Design review of an antibody Fv against prefoldin subunit alpha

The target was prefoldin subunit alpha from Thermoplasmata: MNDEELRQAARTLDSYNQQLENISRQIRLLQASRDETVRASRTLEALADAKEGDEVLIPIGASSFVTVKVTDKKTAVVGIGNKISVDKEYSDAKDFMDRNSAEISDAIQKSVAAMQEIQQYTEDLAAAVQDEYRKRRMQQQGVPSQ

The starting Fv, numbered sequentially along each chain, was: VH: EVQLQESGPSLVKPSQTLSLTCSVTGDSEDLPSGSWIRKFPGNKLEYMGYILPFGIRYYHPSLKSRISITRDTSKNQHYLQLSSVTTEDTATYYCANINIEYWGEGTLVTVSA VL: DIVLTQSPATLSVTPGDSVSLSCRASQSVDQFLHWYQQKSHESPRLLIKYVSLRLSGIPSRFSGSGSGTDFTLSINSVETEDFGMYFCQQSKSRYRTFGGGTKLEIK

Modelled complex:
């Protein structure tokens, strides 16, 4: 590896490390969104199975819940995109959340595969750069260069 | 769409050097990187080695003394050289990209006196 | 060297059967395990990468699972076009290796 190749390899490593950071952040955001959707599905399932007058715990975030009584209204207001919300029966709302969760899981899987591919290439490139620096140090110890 | 094509001799004598060329066409960021795989009679696959940008190469340990993989980035080609061949090197040789998602059609190379 | 052992070596089935093909690694390959199909007179085709990610155009009857050292390719309701060789391949090590293959054939 000549000096220009080594400089280009170092720049390429920096670029890939930046891509890995970006993909990692995207995965974390998708995981949070999926977790929220899964929790909604579980709550909607509990509401769908409940009878009027039953007490149900509704999560309000921060590992906290409120106790509510189920009414004769068996619908939830569900956001479906473009700032539009619709009434859905609890079981239909749960099915909607399950489909969304599956789509998010697919996006996570694809993002993880992309990250793993870049990580593997980055590791190979980093090892080669380190080997080149080691070789240059050994040459300096044995014979003065330049 | 990425396409890979192997070229080279179909018959090589023992003790000679096998030389193959992989020509890559299409638009892919992975084209500067390439690999060689061979399939022996009996359906056994061997990942022979690969080349990365900046002249970085990795070879299967059993081949390390006999194998050379090189690249010409201006021609979108990478090359296999396998020295001191024996009849045990008779196989179908494939080129592929680094993650082996795109494969060439393969070329049968027979090593025979 | 990371050795990948595939079993069974041959699997004879009738179209419509569901099957599982095994790949066992001699040491952990984490998630760096991939599955290929090779039909007669064709080049190998990547089916699944990173254990379970099915490539575009691969039928949903193919699925992969496992982690570490034990991996499975499942085919639900085998179709006549599925007969051929199946190989696992690891990319955990820079010295990448293939399994010995499983032949899926008509009974």
């Amino acid at each position: 590896m000549n000096d220009e190749e080594l400089r280009q390899a170092a720049r390429t490593l920096d670029s890939y490390n930046q891509q890995l950071e970006n993909i990692s952040r995207q995965i974390r955001l998708l995981q949070a969104s999926r977790d929220e959707t899964v929790r909604a599905s579980r709550t909607l399932e509990a509401l769908a199975d409940a009878k009027e007058g039953d007490e149900v715990l509704i999560p309000i975030g921060a590992s906290s819940f409120v106790t509510v009584k189920v009414t004769d209204k068996k619908t939830a207001v569900v956001g479906i995109g473009n700032k539009i919300s619709v009434d859905k029966e609890y079981s239909d709302a749960k099915d909607f959340m399950d489909r969304n969760s599956a789509e998010i899981s697919d996006a996570i899987q694809k993002s993880v595969a992309a990250m793993q591919e870049i990580q593997q290439y980055t590791e190979d490139l980093a090892a080669a750069v380190q080997d080149e620096y080691r070789k240059r140090r050994m040459q300096q110890q044995g014979v003065p260069s330049q | 769409e990425v396409q890979l094509q192997e070229s080279g001799p179909s018959l090589v004598k023992p003790s000679q050097t096998l030389s193959l060329t992989c020509s890559v066409t299409g638009d892919s960021e992975d084209l500067p990187s390439g690999s060689w795989i061979r399939k022996f009679p009996g359906n056994k696959l061997e990942y022979m080695g690969y080349i990365l940008p900046f002249g970085i190469r990795y070879y299967h340990p059993s081949l390390k003394s006999r194998i050379s993989i090189t690249r010409d980035t201006s021609k979108n080609q990478h090359y296999l050289q396998l020295s001191s061949v024996t009849t045990e090197d008779t196989a179908t040789y494939y080129c592929a990209n680094i993650n082996i998602e795109y494969w060439g059609e393969g070329t049968l190379v027979t090593v025979s006196a | 060297d990371i050795v990948l052992t595939q079993s069974p070596a041959t699997l004879s089935v009738t179209p419509g059967d569901s099957v599982s093909l095994s790949c066992r690694a001699s040491q952990s390959v984490d998630q760096f395990l991939h599955w290929y199909q090779q039909k007669s007179h064709e080049s190998p085709r990547l089916l699944i990468k990173y254990v379970s990610l099915r490539l575009s155009g691969i039928p949903s009857r193919f699925s992969g699972s496992g982690s570490g050292t034990d991996f499975t390719l499942s085919i639900n309701s085998v179709e006549t076009e599925d007969f051929g060789m199946y190989f696992c391949q690891q990319s955990k090590s820079r010295y990448r290796t293939f399994g010995g293959g499983t032949k899926l054939e008509i009974k």

All structures and binding effects here were computed, and none was measured.

Bearing VL F32Y + VL K92S, the first step, the binder was predicted to bind about as strongly as the starting design, which was kept. The tyrosine lay against target Q116 and Q120 as the phenylalanine had, and VL residue 92 only grazed Q120 in either form.

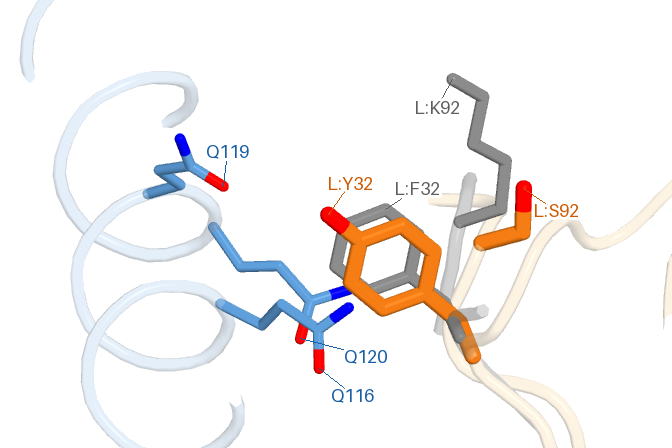
VL F32Y + VL K92S near target Q116, Q119 and Q120, with old side chains gray, new ones orange and target residues blue. The close-ups each come from a single predicted structure, whose polar contacts are dashed; a bond that most other predictions lack is treated as absent in the text.

The VH L52I + VH I98Y variant, modelled with the target, was seemingly a stronger binder and became the best design so far. VH I52 rested on target Y121 as the leucine had. VH I98 had made no lasting contact, whereas the tyrosine packed against Y121 and hydrogen-bonded to D124 and the backbone of Q120 and Y121. A ring with a polar tip plausibly suited this mixed surface, although the changes were not tested separately.

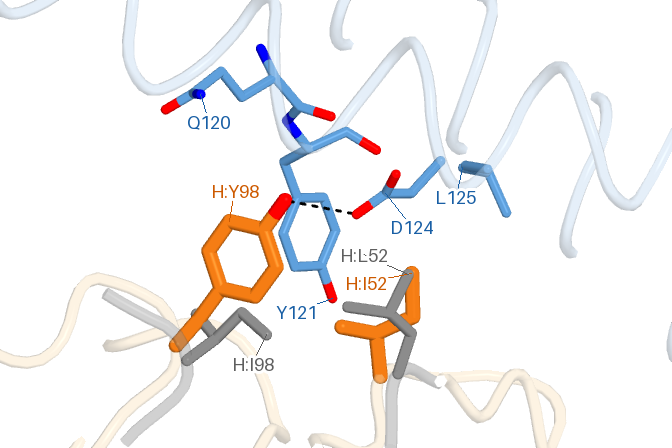
VH L52I + VH I98Y beside target Q120, Y121, D124 and L125.

When VH Y98R + VL Y50W was introduced, predicted binding stayed about the same, and neither change was kept. The arginine still lay on target Y121 and formed a salt bridge with D124, but lacked the tyrosine's bonds to the target backbone. VL W50 covered A113, Q116 and E117 as before, and packed on Q120 instead of hydrogen-bonding to it. These exchanges may have roughly balanced.

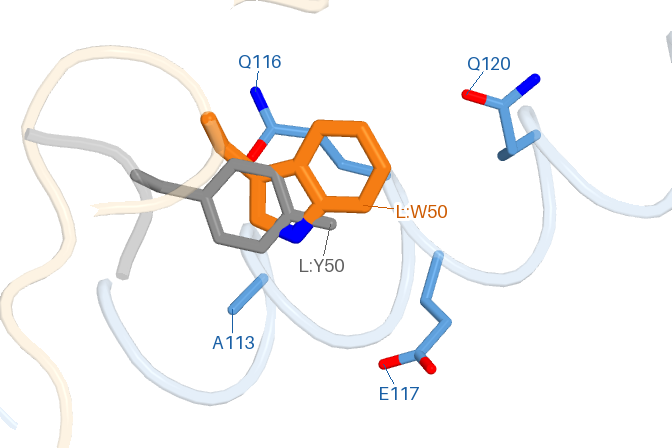
VL Y50W with target A113, Q116, E117 and Q120.

With VH Y98N + VL S91N, the binder was expected to bind less strongly than the best design so far, and both changes were dropped. VH N98 lost the tyrosine's hold on target Q120, Y121 and D124, probably because it was too short. VL N91 kept its backbone hydrogen bond to Q120, but the serine's side-chain bond disappeared.

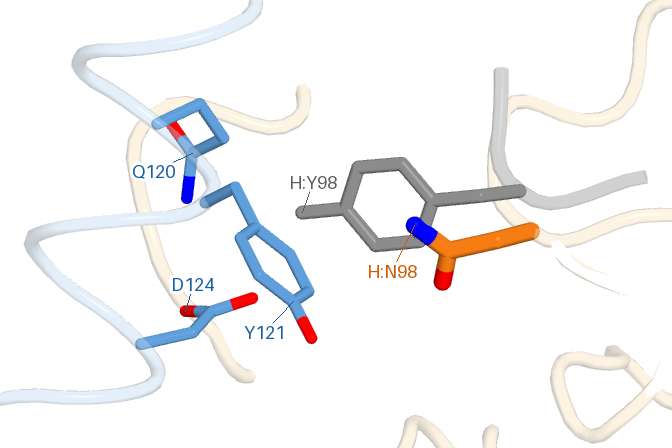
VH Y98N with target Q120, Y121 and D124.

The VH Y58F + VH Y98L variant was modelled as a far weaker binder and was discarded. It had no reliable placement on the target, so its contacts could not explain the loss. Both changes removed a hydroxyl near target D124, which VH Y58 had packed against and VH Y98 had hydrogen-bonded. That carboxylate may have needed polar partners.

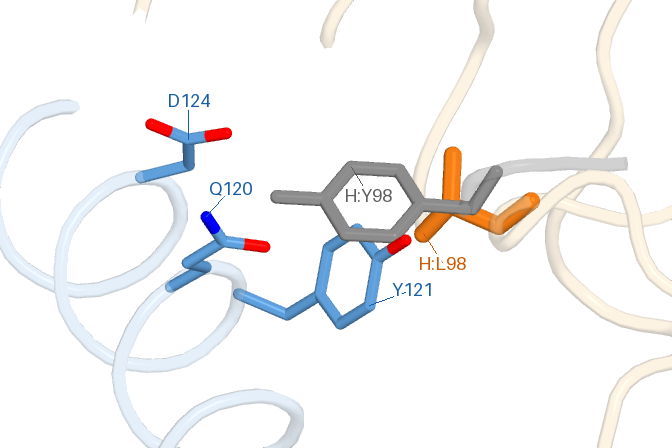
VH Y98L beside target Q120, Y121 and D124.

Introducing VH F54W + VL S91A weakened predicted binding, and the pair was set aside. VH F54 had nestled among target E5, Q8, A9, T12 and L125, bridging helices from both ends of the sequence. The tryptophan touched only T12 and L125, perhaps being too bulky to sit the same way. VL A91 retained just the backbone bond to Q120.

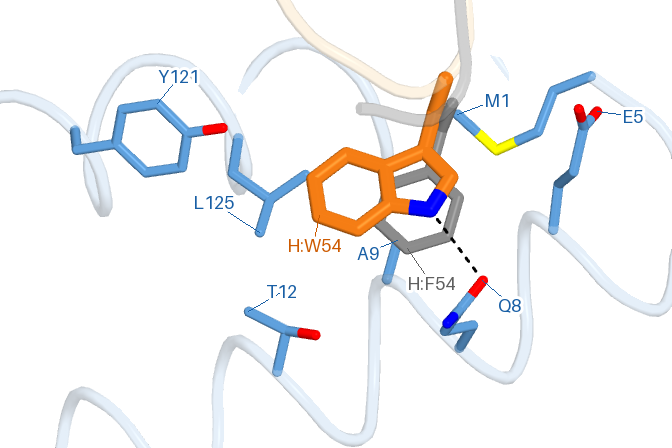
VH F54W among target M1, E5, Q8, A9, T12, Y121 and L125.

Bearing VH F54N + VL S91Y, the binder was computed to bind much less strongly, and it was not pursued. The model could not place it with confidence. A small amide may have poorly replaced the ring against target A9 and L125, or the tyrosine may have crowded Q120.

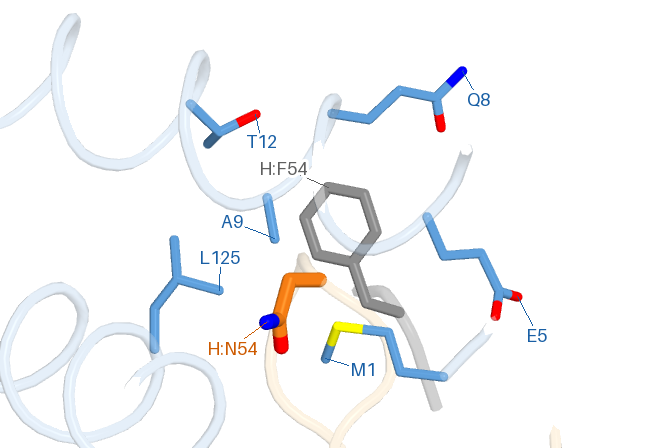
VH F54N, laid onto the earlier design's pose, with target M1, E5, Q8, A9, T12 and L125.

The VH I52R + VL F32L variant appeared weaker when modelled and was not kept. The arginine still touched target Y121, while VL L32 met Q116 instead of Q120. The binder shifted, however, and VH L31 left Y16 and Y121 while VH Y50 lost its hydrogen bond to D124. A long, charged side chain may have fitted badly where a compact hydrophobic one had been.

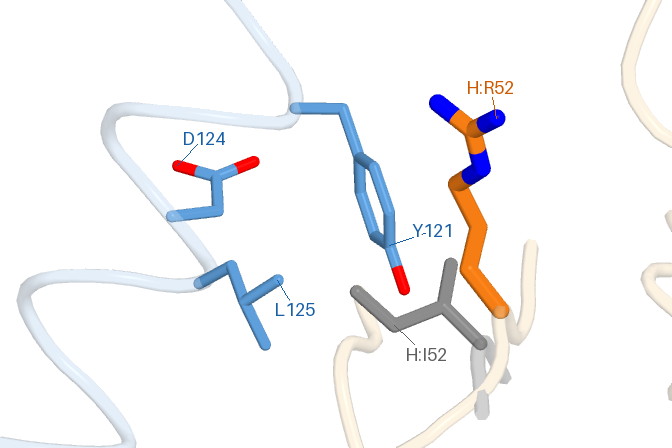
VH I52R near target Y121, D124 and L125.

With VH F54V + VL K49L introduced, predicted binding fell sharply, and the best design so far stood. The valine only brushed target L125 and missed the helix carrying E5, Q8, A9 and T12. VL K49, a framework residue, had formed a salt bridge with E117, whereas the leucine made no stable contact. Either loss could have been costly.

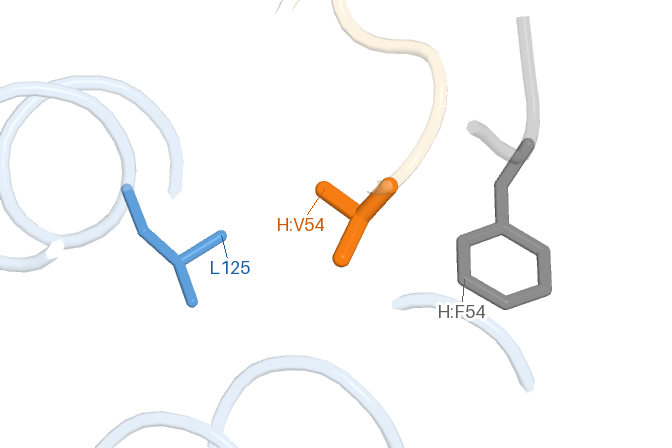
VH F54V with target L125, the old binder laid onto the new pose.

Carrying VH I52L + VL Y50W, the binder had about the same predicted strength and was not adopted. The leucine packed on target Y121 like the isoleucine, and the tryptophan lay over Q116, E117 and Q120, giving up A113 and the hydrogen bond to Q120. Restoring the original leucine at no apparent cost suggested that VH I98Y had supplied the earlier gain.

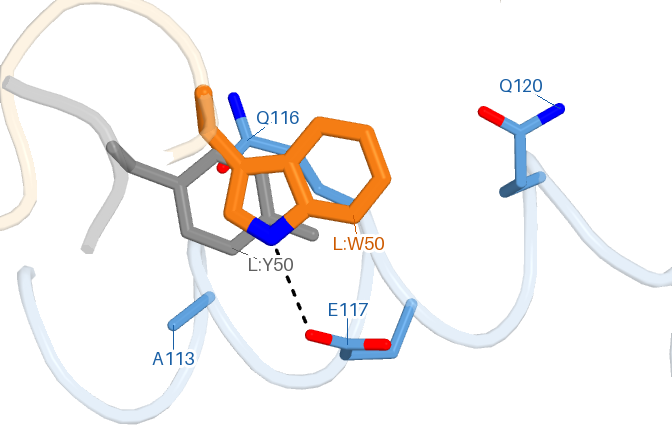
VL Y50W against target A113, Q116, E117 and Q120.

The VH I52E + VL S91A variant was seemingly a far weaker binder in the model and was discarded. No dependable pose emerged to explain why. The glutamate would have put a negative charge by target Y121, L125 and the acidic D124, a likely mismatch, though VL A91 had also appeared in an earlier weakened variant.

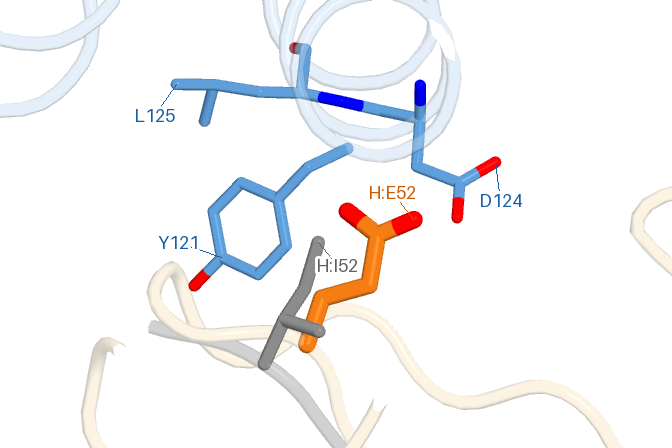
VH I52E, laid onto the earlier design's pose, with target Y121, D124 and L125.

When VH P53L + VH I100L was introduced, predicted binding improved, giving a new best design so far. VH L53 packed on target Y121 as the proline had and added a hydrogen bond to it through its own backbone. Nearby, the VH D30 backbone bonded to Y16 and VH L31 gained E117 and I118, while VL Y50 and VL S91 lost side-chain bonds to Q120. Replacing proline frees a backbone NH and may have let the loops settle closer. VH residue 100 had no steady contact in either form, but an indirect contribution remained possible.

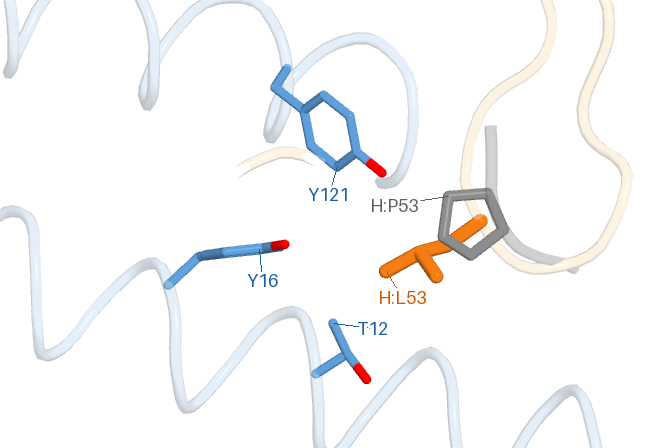
VH P53L with target T12, Y16 and Y121.

Bearing VH Y98W + VL K49N, the binder was predicted to bind far less strongly than this new best, and both changes were dropped. The tryptophan packed on target E117 and Y121 but made none of the tyrosine's hydrogen bonds, so an aromatic ring alone seemed insufficient. VL N49 also forfeited the salt bridge to E117, leaving the cause uncertain.

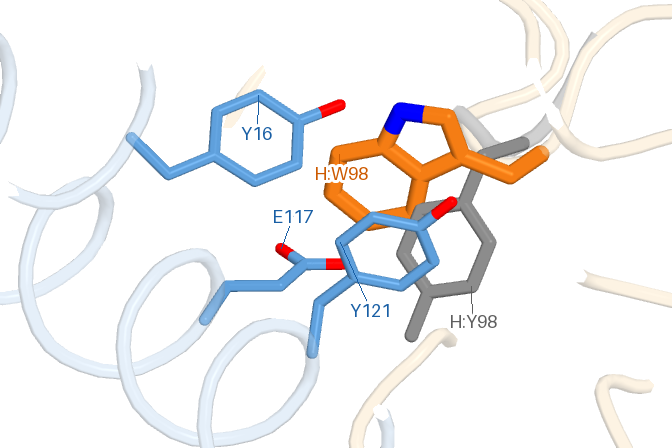
VH Y98W with target Y16, E117 and Y121, the old binder laid onto the new pose.

The VH L31N + VL L53D variant came out as a weaker binder in the model and was set aside. VH L31 had packed among target Y16, E117, I118 and Y121, whereas the asparagine only hydrogen-bonded to Y121. VL D53 left Q109 and K110 for A113, forming no salt bridge with the lysine. Both sites had lost nonpolar packing that polar groups apparently did not replace.

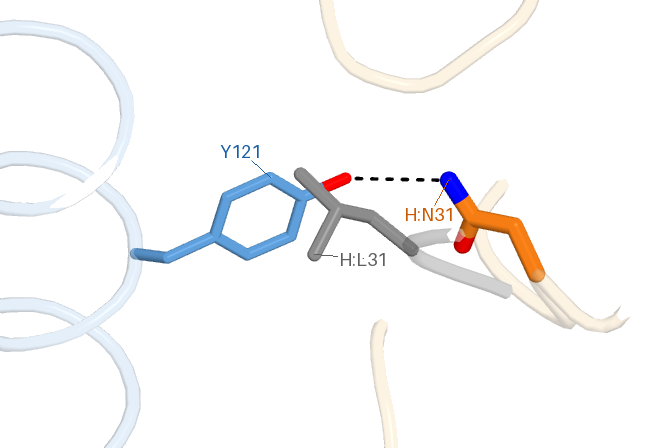
VH L31N with target Y121, the old binder laid onto the new pose.

Introducing VH I56V + VL F32Y left predicted binding essentially unchanged, and neither was retained. The shorter valine kept target A128 but no longer reached M1 or L125, suggesting those contacts added little. VL Y32 packed on Q120 as the phenylalanine had.

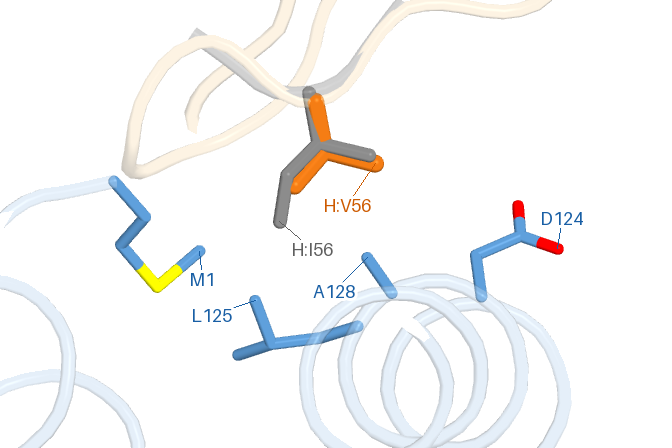
VH I56V near target M1, D124, L125 and A128.

With VL Y50F + VL S52D, the binder was expected to bind about as well as before, and the best design so far stayed in place. VL F50 covered target A113, Q116 and E117 just as the tyrosine had, so the hydroxyl seemed dispensable. VL D52 preserved the hydrogen bond to Q109 and added one through its backbone, without evident benefit.

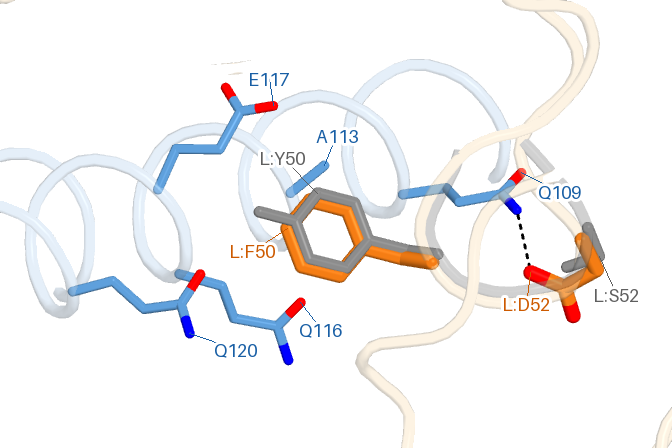
VL Y50F + VL S52D with target Q109, A113, Q116, E117 and Q120.

The best design overall carried VH L52I + VH P53L + VH I98Y + VH I100L. It was predicted to bind far more strongly than the start, with moderate confidence in its modelled interface.

Its sequence was: VH: EVQLQESGPSLVKPSQTLSLTCSVTGDSEDLPSGSWIRKFPGNKLEYMGYIILFGIRYYHPSLKSRISITRDTSKNQHYLQLSSVTTEDTATYYCANYNLEYWGEGTLVTVSA VL: DIVLTQSPATLSVTPGDSVSLSCRASQSVDQFLHWYQQKSHESPRLLIKYVSLRLSGIPSRFSGSGSGTDFTLSINSVETEDFGMYFCQQSKSRYRTFGGGTKLEIK

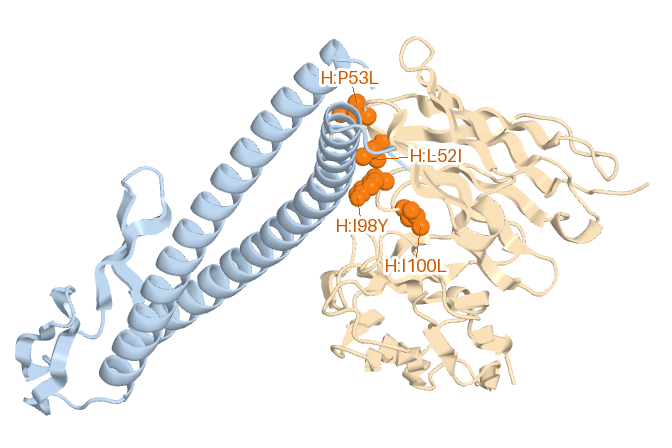
The final complex, with the target pale blue, the binder pale orange and side chains that differ from the start as orange spheres.

The predictions favored a binder centered on target Y121 and D124, though paired changes made each preference an inference. VH 98 suited a long side chain able to pack on Y121 and bond to D124: tyrosine, or possibly arginine. Hydrophobic residues were favored around Y121, with leucine at VH 31 and VH 53 and isoleucine or leucine at VH 52. Phenylalanine at VH 54 joined target Q8, A9 and T12 to L125, VH Y50 and VH Y58 flanked D124, and VL K49 paired with E117. Along target Q109 to Q120, similar aromatics were tolerated at VL 32 and VL 50, while variants keeping VL L53 and VL S91 fared best. The predictions argued against charge at VH 52, larger or smaller residues at VH 54, asparagine, leucine or tryptophan at VH 98, polar replacements for VH L31, and removing the charge at VL 49.